A binder for this PTS EIIA type-1 domain-containing protein faces a site where oily side chains lie among charged and polar ones. Covering nonpolar surface releases water, which is favorable, but covering a charge is costly unless it finds a partner. The binder, here a nanobody of 112 residues, has to balance the two.

The target sequence is: MLLSFKKPIEGTYLDITHAKDDVFSQKLLGPGFVVKPINPQIVSPIYGKIKMIYPTHHAIAISNDEVDILIHVGLNETLRNPSYFKLHVSLHDEVKQGDLLLELLIKDLELKEQDLSTPVVFVQKKDFKILETNHDILTLDIKD

The starting design is: EVQLVESGGGLVQAGGSLRLSCVASGITLSGSLAAWYRQPPGNERDWVATILDPFTNYADSVKGRFTVSRDNAKNTLYLQMNSLEPEDTATYYCWDRYNKIWGQGTLVTVSS

The two are predicted to dock like this:
Amino acid sequence: MLLSFKKPIEGTYLDITHAKDDVFSQKLLGPGFVVKPINPQIVSPIYGKIKMIYPTHHAIAISNDEVDILIHVGLNETLRNPSYFKLHVSLHDEVKQGDLLLELLIKDLELKEQDLSTPVVFVQKKDFKILETNHDILTLDIKD
Amino acid sequence: EVQLVESGGGLVQAGGSLRLSCVASGITLSGSLAAWYRQPPGNERDWVATILDPFTNYADSVKGRFTVSRDNAKNTLYLQMNSLEPEDTATYYCWDRYNKIWGQGTLVTVSS
């Protein structure tokens, strides 16, 4: 299926197989990207509804009728603290592509020691291809 | 003591069903990314299913037949296995990502 996808995080995007965590790199939740962020803001990649906010606020999922997209900030346990995050949405909110979801409050994720690598996962999908890139909007072909 | 303990394995005829349990002690499974793996006799350990509530994912070989779930009140992970085939014969292990621990496994044998 075709998906209009806004890059949710400003940063370097690699295929999820480059993630330094076997669950993500082996696509055990699905294919996607791993992002090295350069900006604390995380926006919605799609028009949809907030399906999940993890109690520690480091993971959030946005869904439409076709796909669930998981954004999982960081690969280590030190980010399992809600005080490091500001939520701009609540569970079940409707969001537009580009709406601010989550903000890292952490100038001081002291931070040269924190791996902020962020998986962005198309949950339960098999694969995807980038058909077109127009600035920070991608047209994706997502495979079941 | 920190551990995961699998149970519910056994001998079952092809086409049958089993439900495996993985009980955690000393750690909390709630809010964790957890998985089931299996090791067929003489082979390497293979991924079976992953759960991060409300999301699940499955290996192609078990999709539609197996269901992973979690009961947070009982600190227990489940694997419901339906329509079992001889190829499903393996020792089944649960695994918790955040605590990086494995269970000791439970043997499932599917006879034809």
């Amino acid at each position: 299926m075709l998906l209009s996808f806004k890059k949710p995080i400003e940063g370097t995007y690699l295929d999820i197989t480059h993630a330094k965590d076997d669950v993500f790199s082996q696509k055990l939740l699905g294919p996607g990207f791993v992002v090295k962020p350069i900006n604390p803001q995380i926006v919605s990649p799609i028009y949809g509804k907030i399906k999940m906010i993890y109690p520690t606020h480091h993971a959030i999922a946005i869904s439409n009728d076709e796909v669930d997209i998981l954004i999982h900030v960081g690969l280590n346990e030190t980010l399992r603290n809600p005080s490091y995050f500001k939520l701009h949405v609540s569970l079940h909110d409707e969001v537009k592509q580009g709406d601010l979801l989550l903000e890292l409050l952490i100038k001081d994720l002291e931070l040269k020691e924190q791996d902020l690598s962020t998986p962005v996962v198309f949950v339960q999908k098999k694969d995807f291809k980038i058909l077109e890139t127009n600035h920070d909007i991608l047209t994706l072909d997502i495979k079941d | 003591e920190v551990q995961l303990v699998e149970s519910g394995g056994g001998l079952v005829q092809a086409g049958g069903s089993l439900r495996l349990s993985c009980v955690a002690s000393g750690i909390t499974l709630s809010g964790s990314l957890a998985a089931w793996y299996r090791q067929p006799p003489g082979n390497e350990r293979d991924w079976v299913a992953t759960i991060l509530d409300p999301f699940t994912n499955y290996a192609d070989s078990v999709k539609g037949r197996f269901t992973v779930s979690r009961d947070n009140a009982k600190n227990t992970l489940y694997l419901q296995m339906n329509s079992l085939e001889p190829e499903d014969t393996a020792t089944y292990y649960c695994w918790d990502r955040y605590n990086k621990i494995w269970g000791q496994g439970t043997l499932v044998t599917v006879s034809s």

Structures and binding changes alike are computed rather than measured, reflecting how a predictive model judges each variant's interface. Numbering runs sequentially along each chain and follows no antibody scheme.

At the start, the binder's CDR2 loop lays Thr50, Leu52, Pro54, Phe55, Thr56 and Asn57 across the target's strands and loops. Leu33 of CDR1 and Trp95 of CDR3 meet target Val23, while Arg97 and Tyr98 of CDR3 reach charged residues. From the framework, Trp47 touches target Leu28 and Asp60 pairs with target Lys126. Each trial mutates the current lead, meaning the best binder so far.

Trial 1 changes phenylalanine 55 to arginine in CDR2. The phenyl ring rests against target Lys51, Met52, Ala61, Asp68 and Val123. For this variant, the predicted strength of binding shrinks sharply. No reliable complex emerges, so there are no new contacts to read. Arginine could in principle pair with Asp68, but burying its charge beside methionine, alanine and valine probably costs too much.

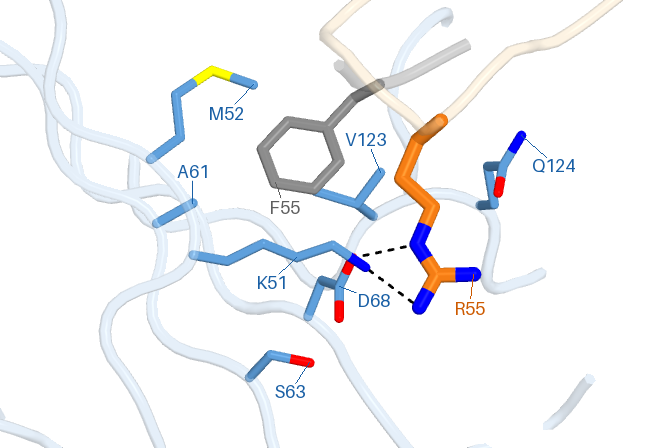
Phenylalanine 55 (old side chain, gray) to arginine (new, orange), with target residues including Lys51, Met52, Asp68 and Val123 in blue. Dashes in these pictures mark polar contacts in a single prediction; the discussion ignores those that don't recur across predictions.

Trial 2 changes tyrosine 98 to asparagine in CDR3, where the ring lies against target Glu77 and Arg80. The mutation leaves predicted binding essentially unchanged, and the starting design stays. Asn98 loses Glu77 but touches Arg80 and hydrogen-bonds to it, which may offset the missing ring.

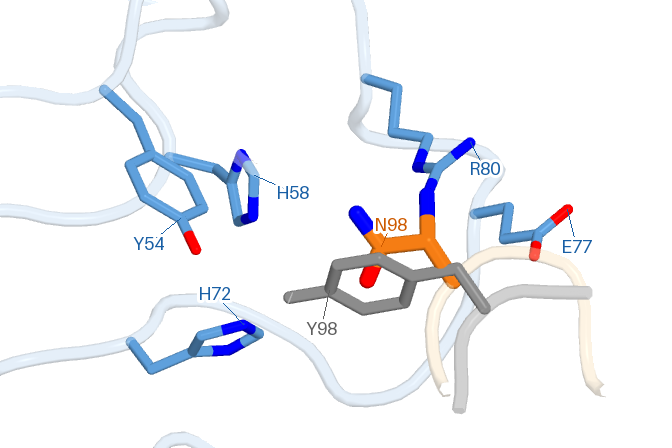
Tyrosine 98 to asparagine, with target His58, His72, Glu77 and Arg80.

Trial 3 combines threonine 50 to methionine with phenylalanine 55 to arginine. Thr50 touches target Leu29, and Phe55 covers the patch around target Ala61. Judged against the current lead, the variant's modelled hold is far looser, and it cannot be placed with confidence. The arginine is enough to do this alone, so we learn little about the methionine.

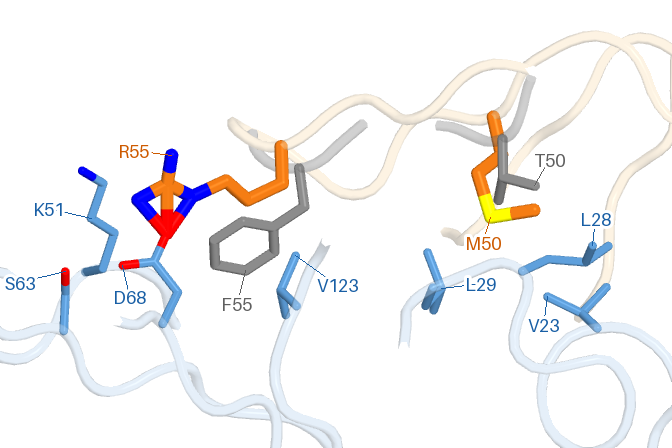
Threonine 50 to methionine and phenylalanine 55 to arginine, with target Leu28, Leu29, Asp68 and Val123.

Trial 4 changes threonine 50 to lysine and arginine 97 to lysine. Thr50 sits on target Leu29; Arg97 forms a salt bridge with target Asp21, touches Val23 and hydrogen-bonds to the Leu75 backbone. The pair is predicted to make the nanobody bind much worse. Its position on the target is again uncertain. A charge beside Leu29 is a plausible cause, but this trial cannot separate the mutations.

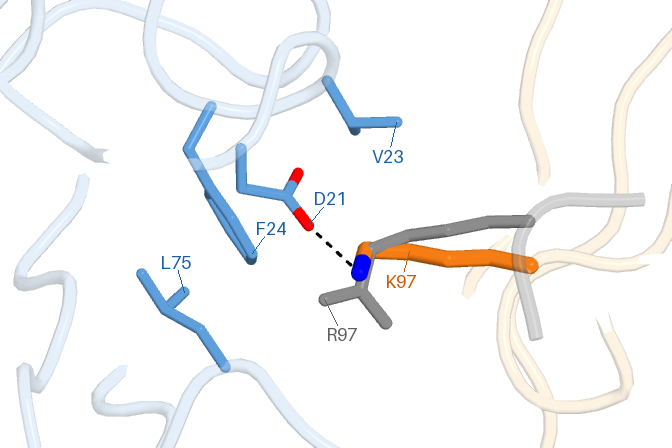
Arginine 97 to lysine, with target Asp21, Val23, Phe24 and Leu75.

Trial 5 changes asparagine 57 to arginine in CDR2. Asn57 hydrogen-bonds to the backbone of target Leu28 and nestles against Leu28, Leu29 and Gln124. With arginine introduced, the computed affinity falls. Arg57 bonds instead to the backbones of target Lys27 and Lys125, and binder Thr56 loses its backbone bond to Gln124. The longer side chain seems to gain its new bonds at the expense of a better local fit.

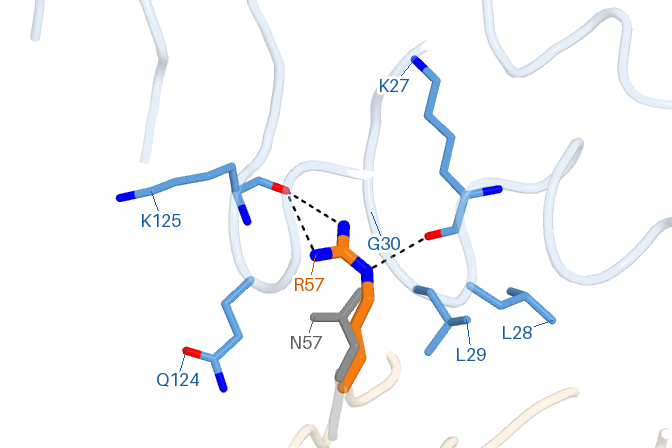
Asparagine 57 to arginine, with target Lys27, Leu28, Leu29, Gln124 and Lys125.

Trial 6 changes glycine 31 to leucine in CDR1 and proline 54 to isoleucine in CDR2. Gly31 only grazes target Tyr54 and Arg80, while Pro54 leans on target Met52. The predicted strength of binding persists, and neither mutation is kept. Leu31 touches target Pro55 and makes backbone hydrogen bonds to Tyr54 and Arg80, while Ile54 trades Met52 for Lys51. A gain may be cancelling a loss, or both changes may be neutral.

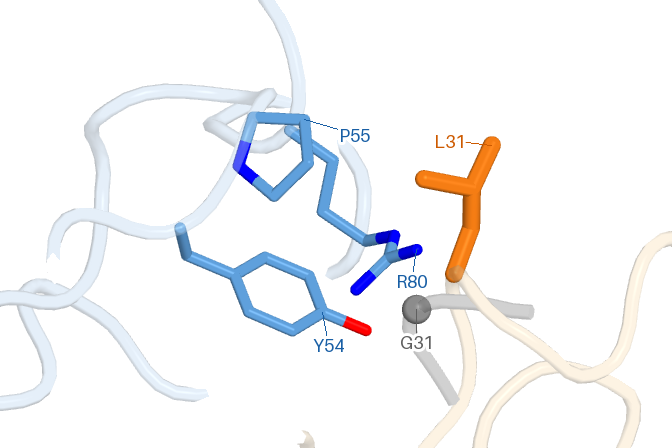
Glycine 31 to leucine, with target Tyr54, Pro55 and Arg80.

Trial 7 changes glycine 31 to histidine, at the same loose approach to target Tyr54 and Arg80. The mutation strengthens predicted binding, and this variant becomes the current lead. His31 lies against target Tyr54 and Pro55 and makes a backbone hydrogen bond to Arg80. A flat, polar ring probably suits this spot because it covers surface that glycine leaves bare while still tolerating water.

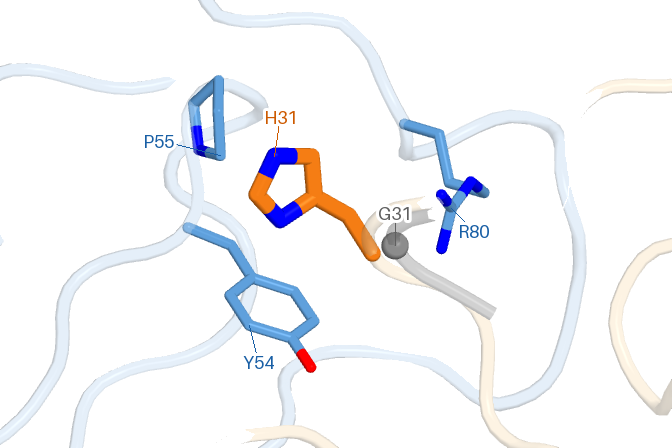
Glycine 31 to histidine, with target Tyr54, Pro55 and Arg80.

Trial 8 changes aspartate 53 to serine in CDR2 and tyrosine 98 to phenylalanine. Asp53 makes a backbone hydrogen bond to target Tyr54, and Tyr98 touches target Glu77 and Arg80. The modelled hold is neither firmer nor looser, so the current lead stands. Both replacements keep these contacts, suggesting that neither the carboxylate nor the tyrosine hydroxyl contributes much in this design.

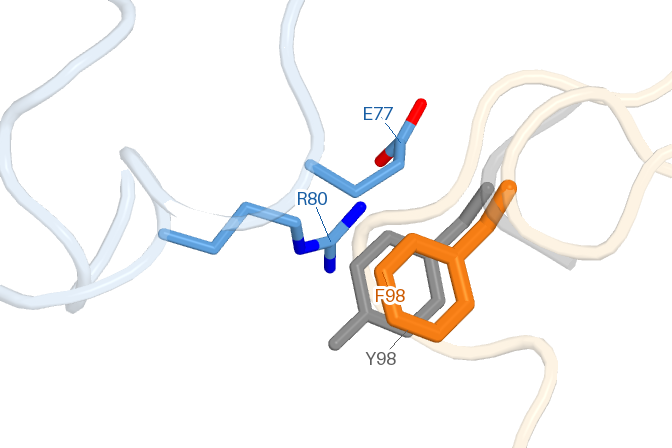
Tyrosine 98 to phenylalanine, with target Glu77 and Arg80.

Trial 9 changes arginine 97 to lysine alone, where the binder meets target Asp21, Val23 and the Leu75 backbone. The variant is expected to bind about as well as before and is not adopted. Lys97 keeps those interactions and also touches Phe24, so either positive side chain appears to serve. This points toward Lys50 as the trouble in trial 4.

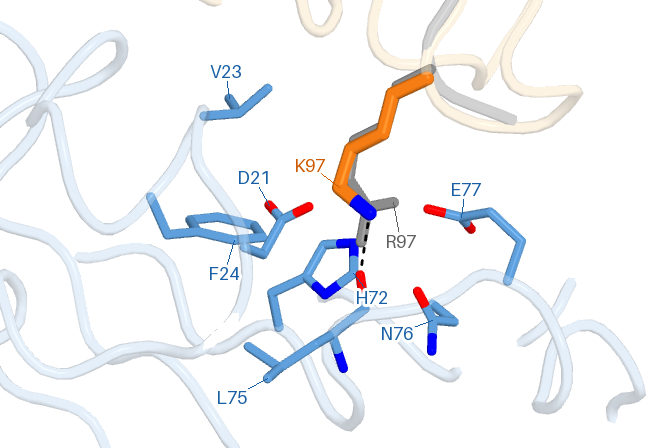
Arginine 97 to lysine, with target Asp21, Val23, Phe24 and Leu75 among the residues drawn.

Trial 10 combines aspartate 53 to glutamate, phenylalanine 55 to leucine and arginine 97 to lysine. Asp53 has its backbone bond to target Tyr54, Phe55 touches target Lys51, Ala61, Asp68 and Val123, and Arg97 pairs with target Asp21. With these introduced, the computed affinity rises, and all three enter the current lead. Leu55 additionally reaches Met52 and Leu70, Glu53 only skims Met52, and Lys97 keeps the salt bridge. Binder Tyr98 gains hydrogen bonds to target His58 and His72. Branched leucine may fit the patch better than a flat ring, although no variant isolates it.

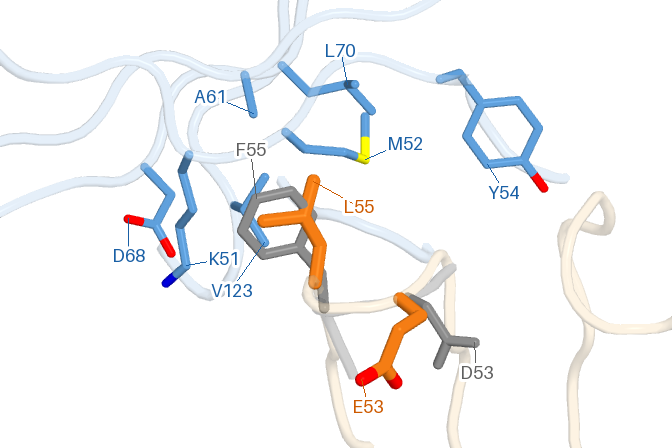
Phenylalanine 55 to leucine and aspartate 53 to glutamate, with target Met52, Tyr54, Ala61, Leu70 and Val123.

Trial 11 changes tyrosine 98 to aspartate. The tyrosine now bonds to target His58 and His72 and rests on Arg80. The predicted strength of binding persists, and tyrosine stays. Asp98 touches Glu77 and forms a salt bridge with Arg80, but binder Lys97 leaves Val23 and sits near the like charge of Arg80. The gains and losses plausibly balance.

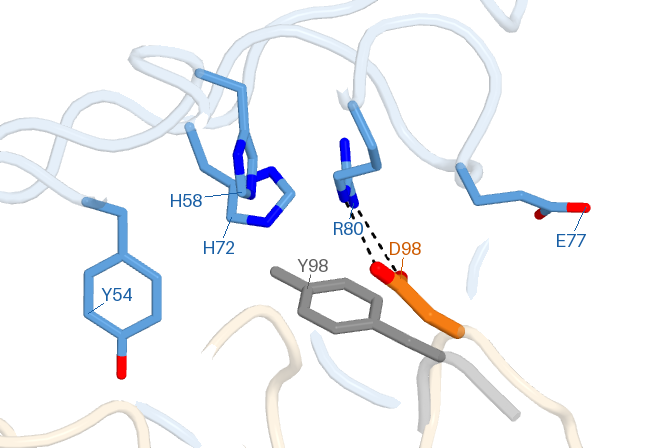
Tyrosine 98 to aspartate, with target His58, His72, Glu77 and Arg80.

Trial 12 changes proline 54 to valine, where the proline ring touches target Lys51 and Met52. The mutation weakens predicted binding. Val54 retains only Lys51, and although binder Glu53 gains some packing, Leu55 loses target Asp68 and Lys97 loses its bond to target Leu75. Proline restricts the backbone and may hold CDR2 in shape. If so, Leu31 may be masking a similar cost of isoleucine in trial 6.

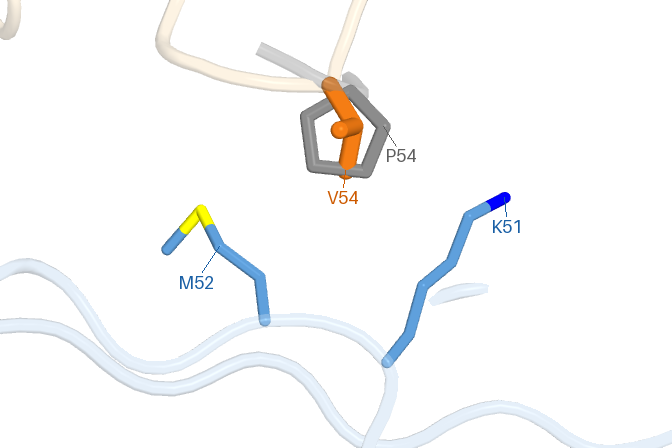
Proline 54 to valine, with target Lys51 and Met52.

Trial 13 changes leucine 55 to aspartate. The leucine sits among target Lys51, Met52, Ala61, Asp68, Leu70 and Val123. Against the current lead, the modelled hold is far looser, with no trustworthy bound arrangement. Aspartate resembles leucine in shape but would put a negative charge on nonpolar surface near Asp68. Since arginine also fares badly, the patch appears to reject charge of either sign.

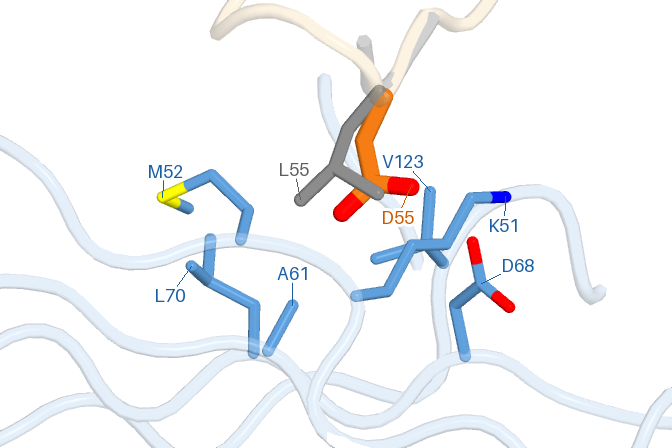
Leucine 55 to aspartate, with target Lys51, Met52, Ala61, Asp68, Leu70 and Val123.

Trial 14 changes alanine 34 to leucine in CDR1 and lysine 100 to aspartate in CDR3. Ala34 has no lasting contact with the target, and Lys100 only brushes target Glu77. The pair is predicted to make the nanobody bind better, and both join the current lead. Neither new residue consistently touches the target. Binder Tyr98 gains packing against target His58, while Lys97 loses its bond to target Leu75. These contacts do not explain the gain; an indirect effect on loop shape is possible.

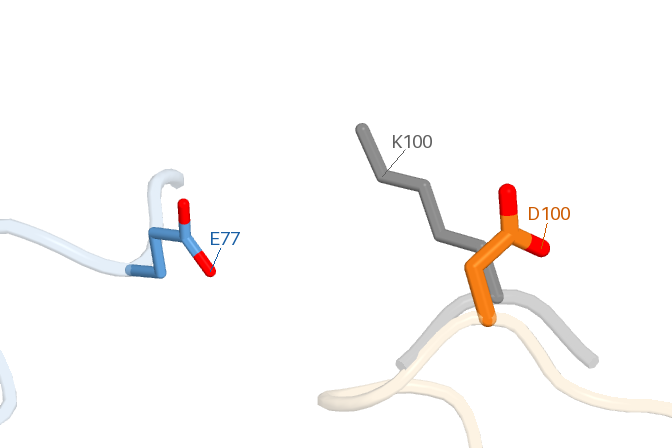
Lysine 100 to aspartate, with target Glu77.

Trial 15 changes serine 32 to glycine in CDR1, leucine 55 to tyrosine and tyrosine 98 to lysine. Ser32 hardly reaches target Tyr54, Leu55 fills the patch around target Ala61, and Tyr98 engages target His58, His72 and Arg80. The computed affinity falls steeply. Tyr55 hydrogen-bonds to Asp68 but loses Met52 and Leu70, Lys98 merely grazes Glu77, and Gly32 makes no stable contact. Binder His31 also leaves target Tyr54 and Pro55. Widespread loss of packing is the likely cause, with no single mutation identifiable as responsible.

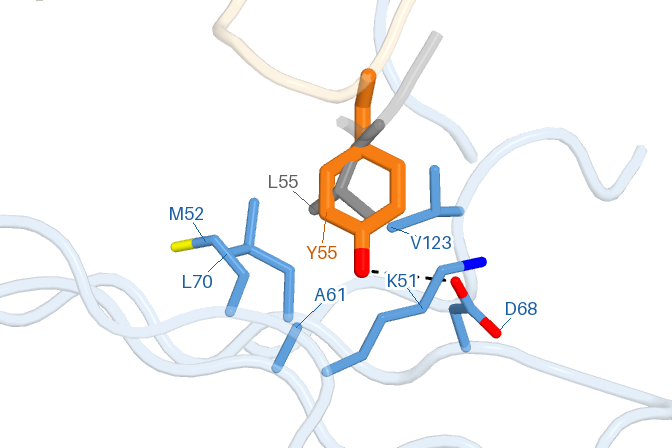
Leucine 55 to tyrosine, with target Met52, Ala61, Asp68, Leu70 and Val123.

Trial 16 changes proline 54 to histidine, leucine 55 to proline and tyrosine 58 to phenylalanine, all in CDR2. Pro54 and Leu55 share target Lys51 and Met52, with Leu55 covering the rest of its patch, and Tyr58 lightly touches target Gln124. Together the mutations greatly weaken predicted binding. His54 scarcely meets the target, Pro55 keeps only Met52 and Val123, and Phe58 has no lasting contact. Moving the proline may reshape the loop and underfill the patch, though the effects cannot be separated.

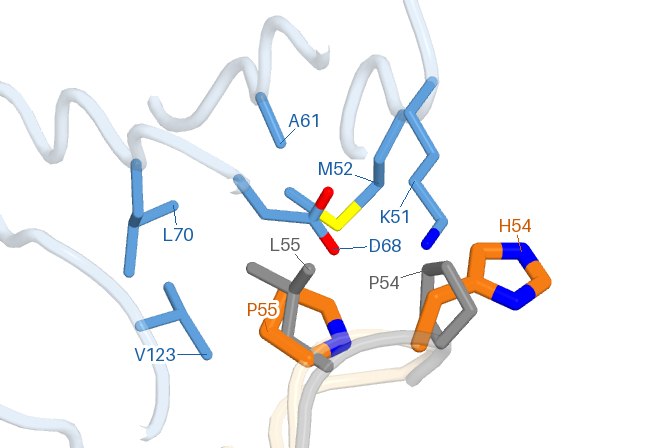
Proline 54 to histidine and leucine 55 to proline, with target Lys51, Met52, Leu70 and Val123.

The best design overall is that of trial 14, which differs from the start by His31, Leu34, Glu53, Leu55, Lys97 and Asp100. It is predicted to bind far better than the starting design, with a confidently modelled interface.

Its sequence is: EVQLVESGGGLVQAGGSLRLSCVASGITLSHSLLAWYRQPPGNERDWVATILEPLTNYADSVKGRFTVSRDNAKNTLYLQMNSLEPEDTATYYCWDKYNDIWGQGTLVTVSS

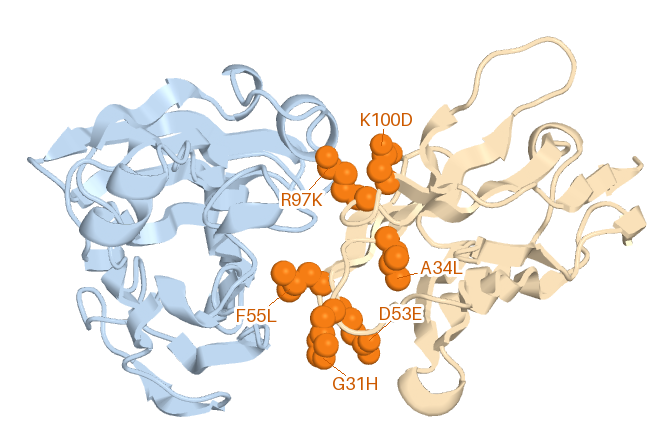
The final complex, with the target pale blue, the binder pale orange and the side chains that differ from the start as orange spheres.

The predictions favor an interface built around CDR2. Binder position 55 needs a nonpolar side chain, leucine in the best design, against target Met52, Ala61, Leu70 and Val123. Beside it, proline is preferred at 54, Leu52 covers target Tyr54 and Leu70, and the short polar Thr50 and Asn57 bond to the target's Leu28 backbone. In CDR1, histidine at 31 adds packing against target Tyr54 and Pro55. In CDR3, either lysine or arginine at 97 pairs with target Asp21, while position 98 accepts tyrosine, phenylalanine, asparagine or aspartate near target Arg80. Leu34 and Asp100 are favored as a pair, for unclear reasons.

The predictions argue most strongly against a charge at binder position 55, and also against arginine at 57 and valine at 54. Lysine at 50 or 98, histidine at 54, and tyrosine or proline at 55 are suspect, though seen only in combinations. At this site, a new hydrogen bond is not expected to repay the loss of a close existing fit.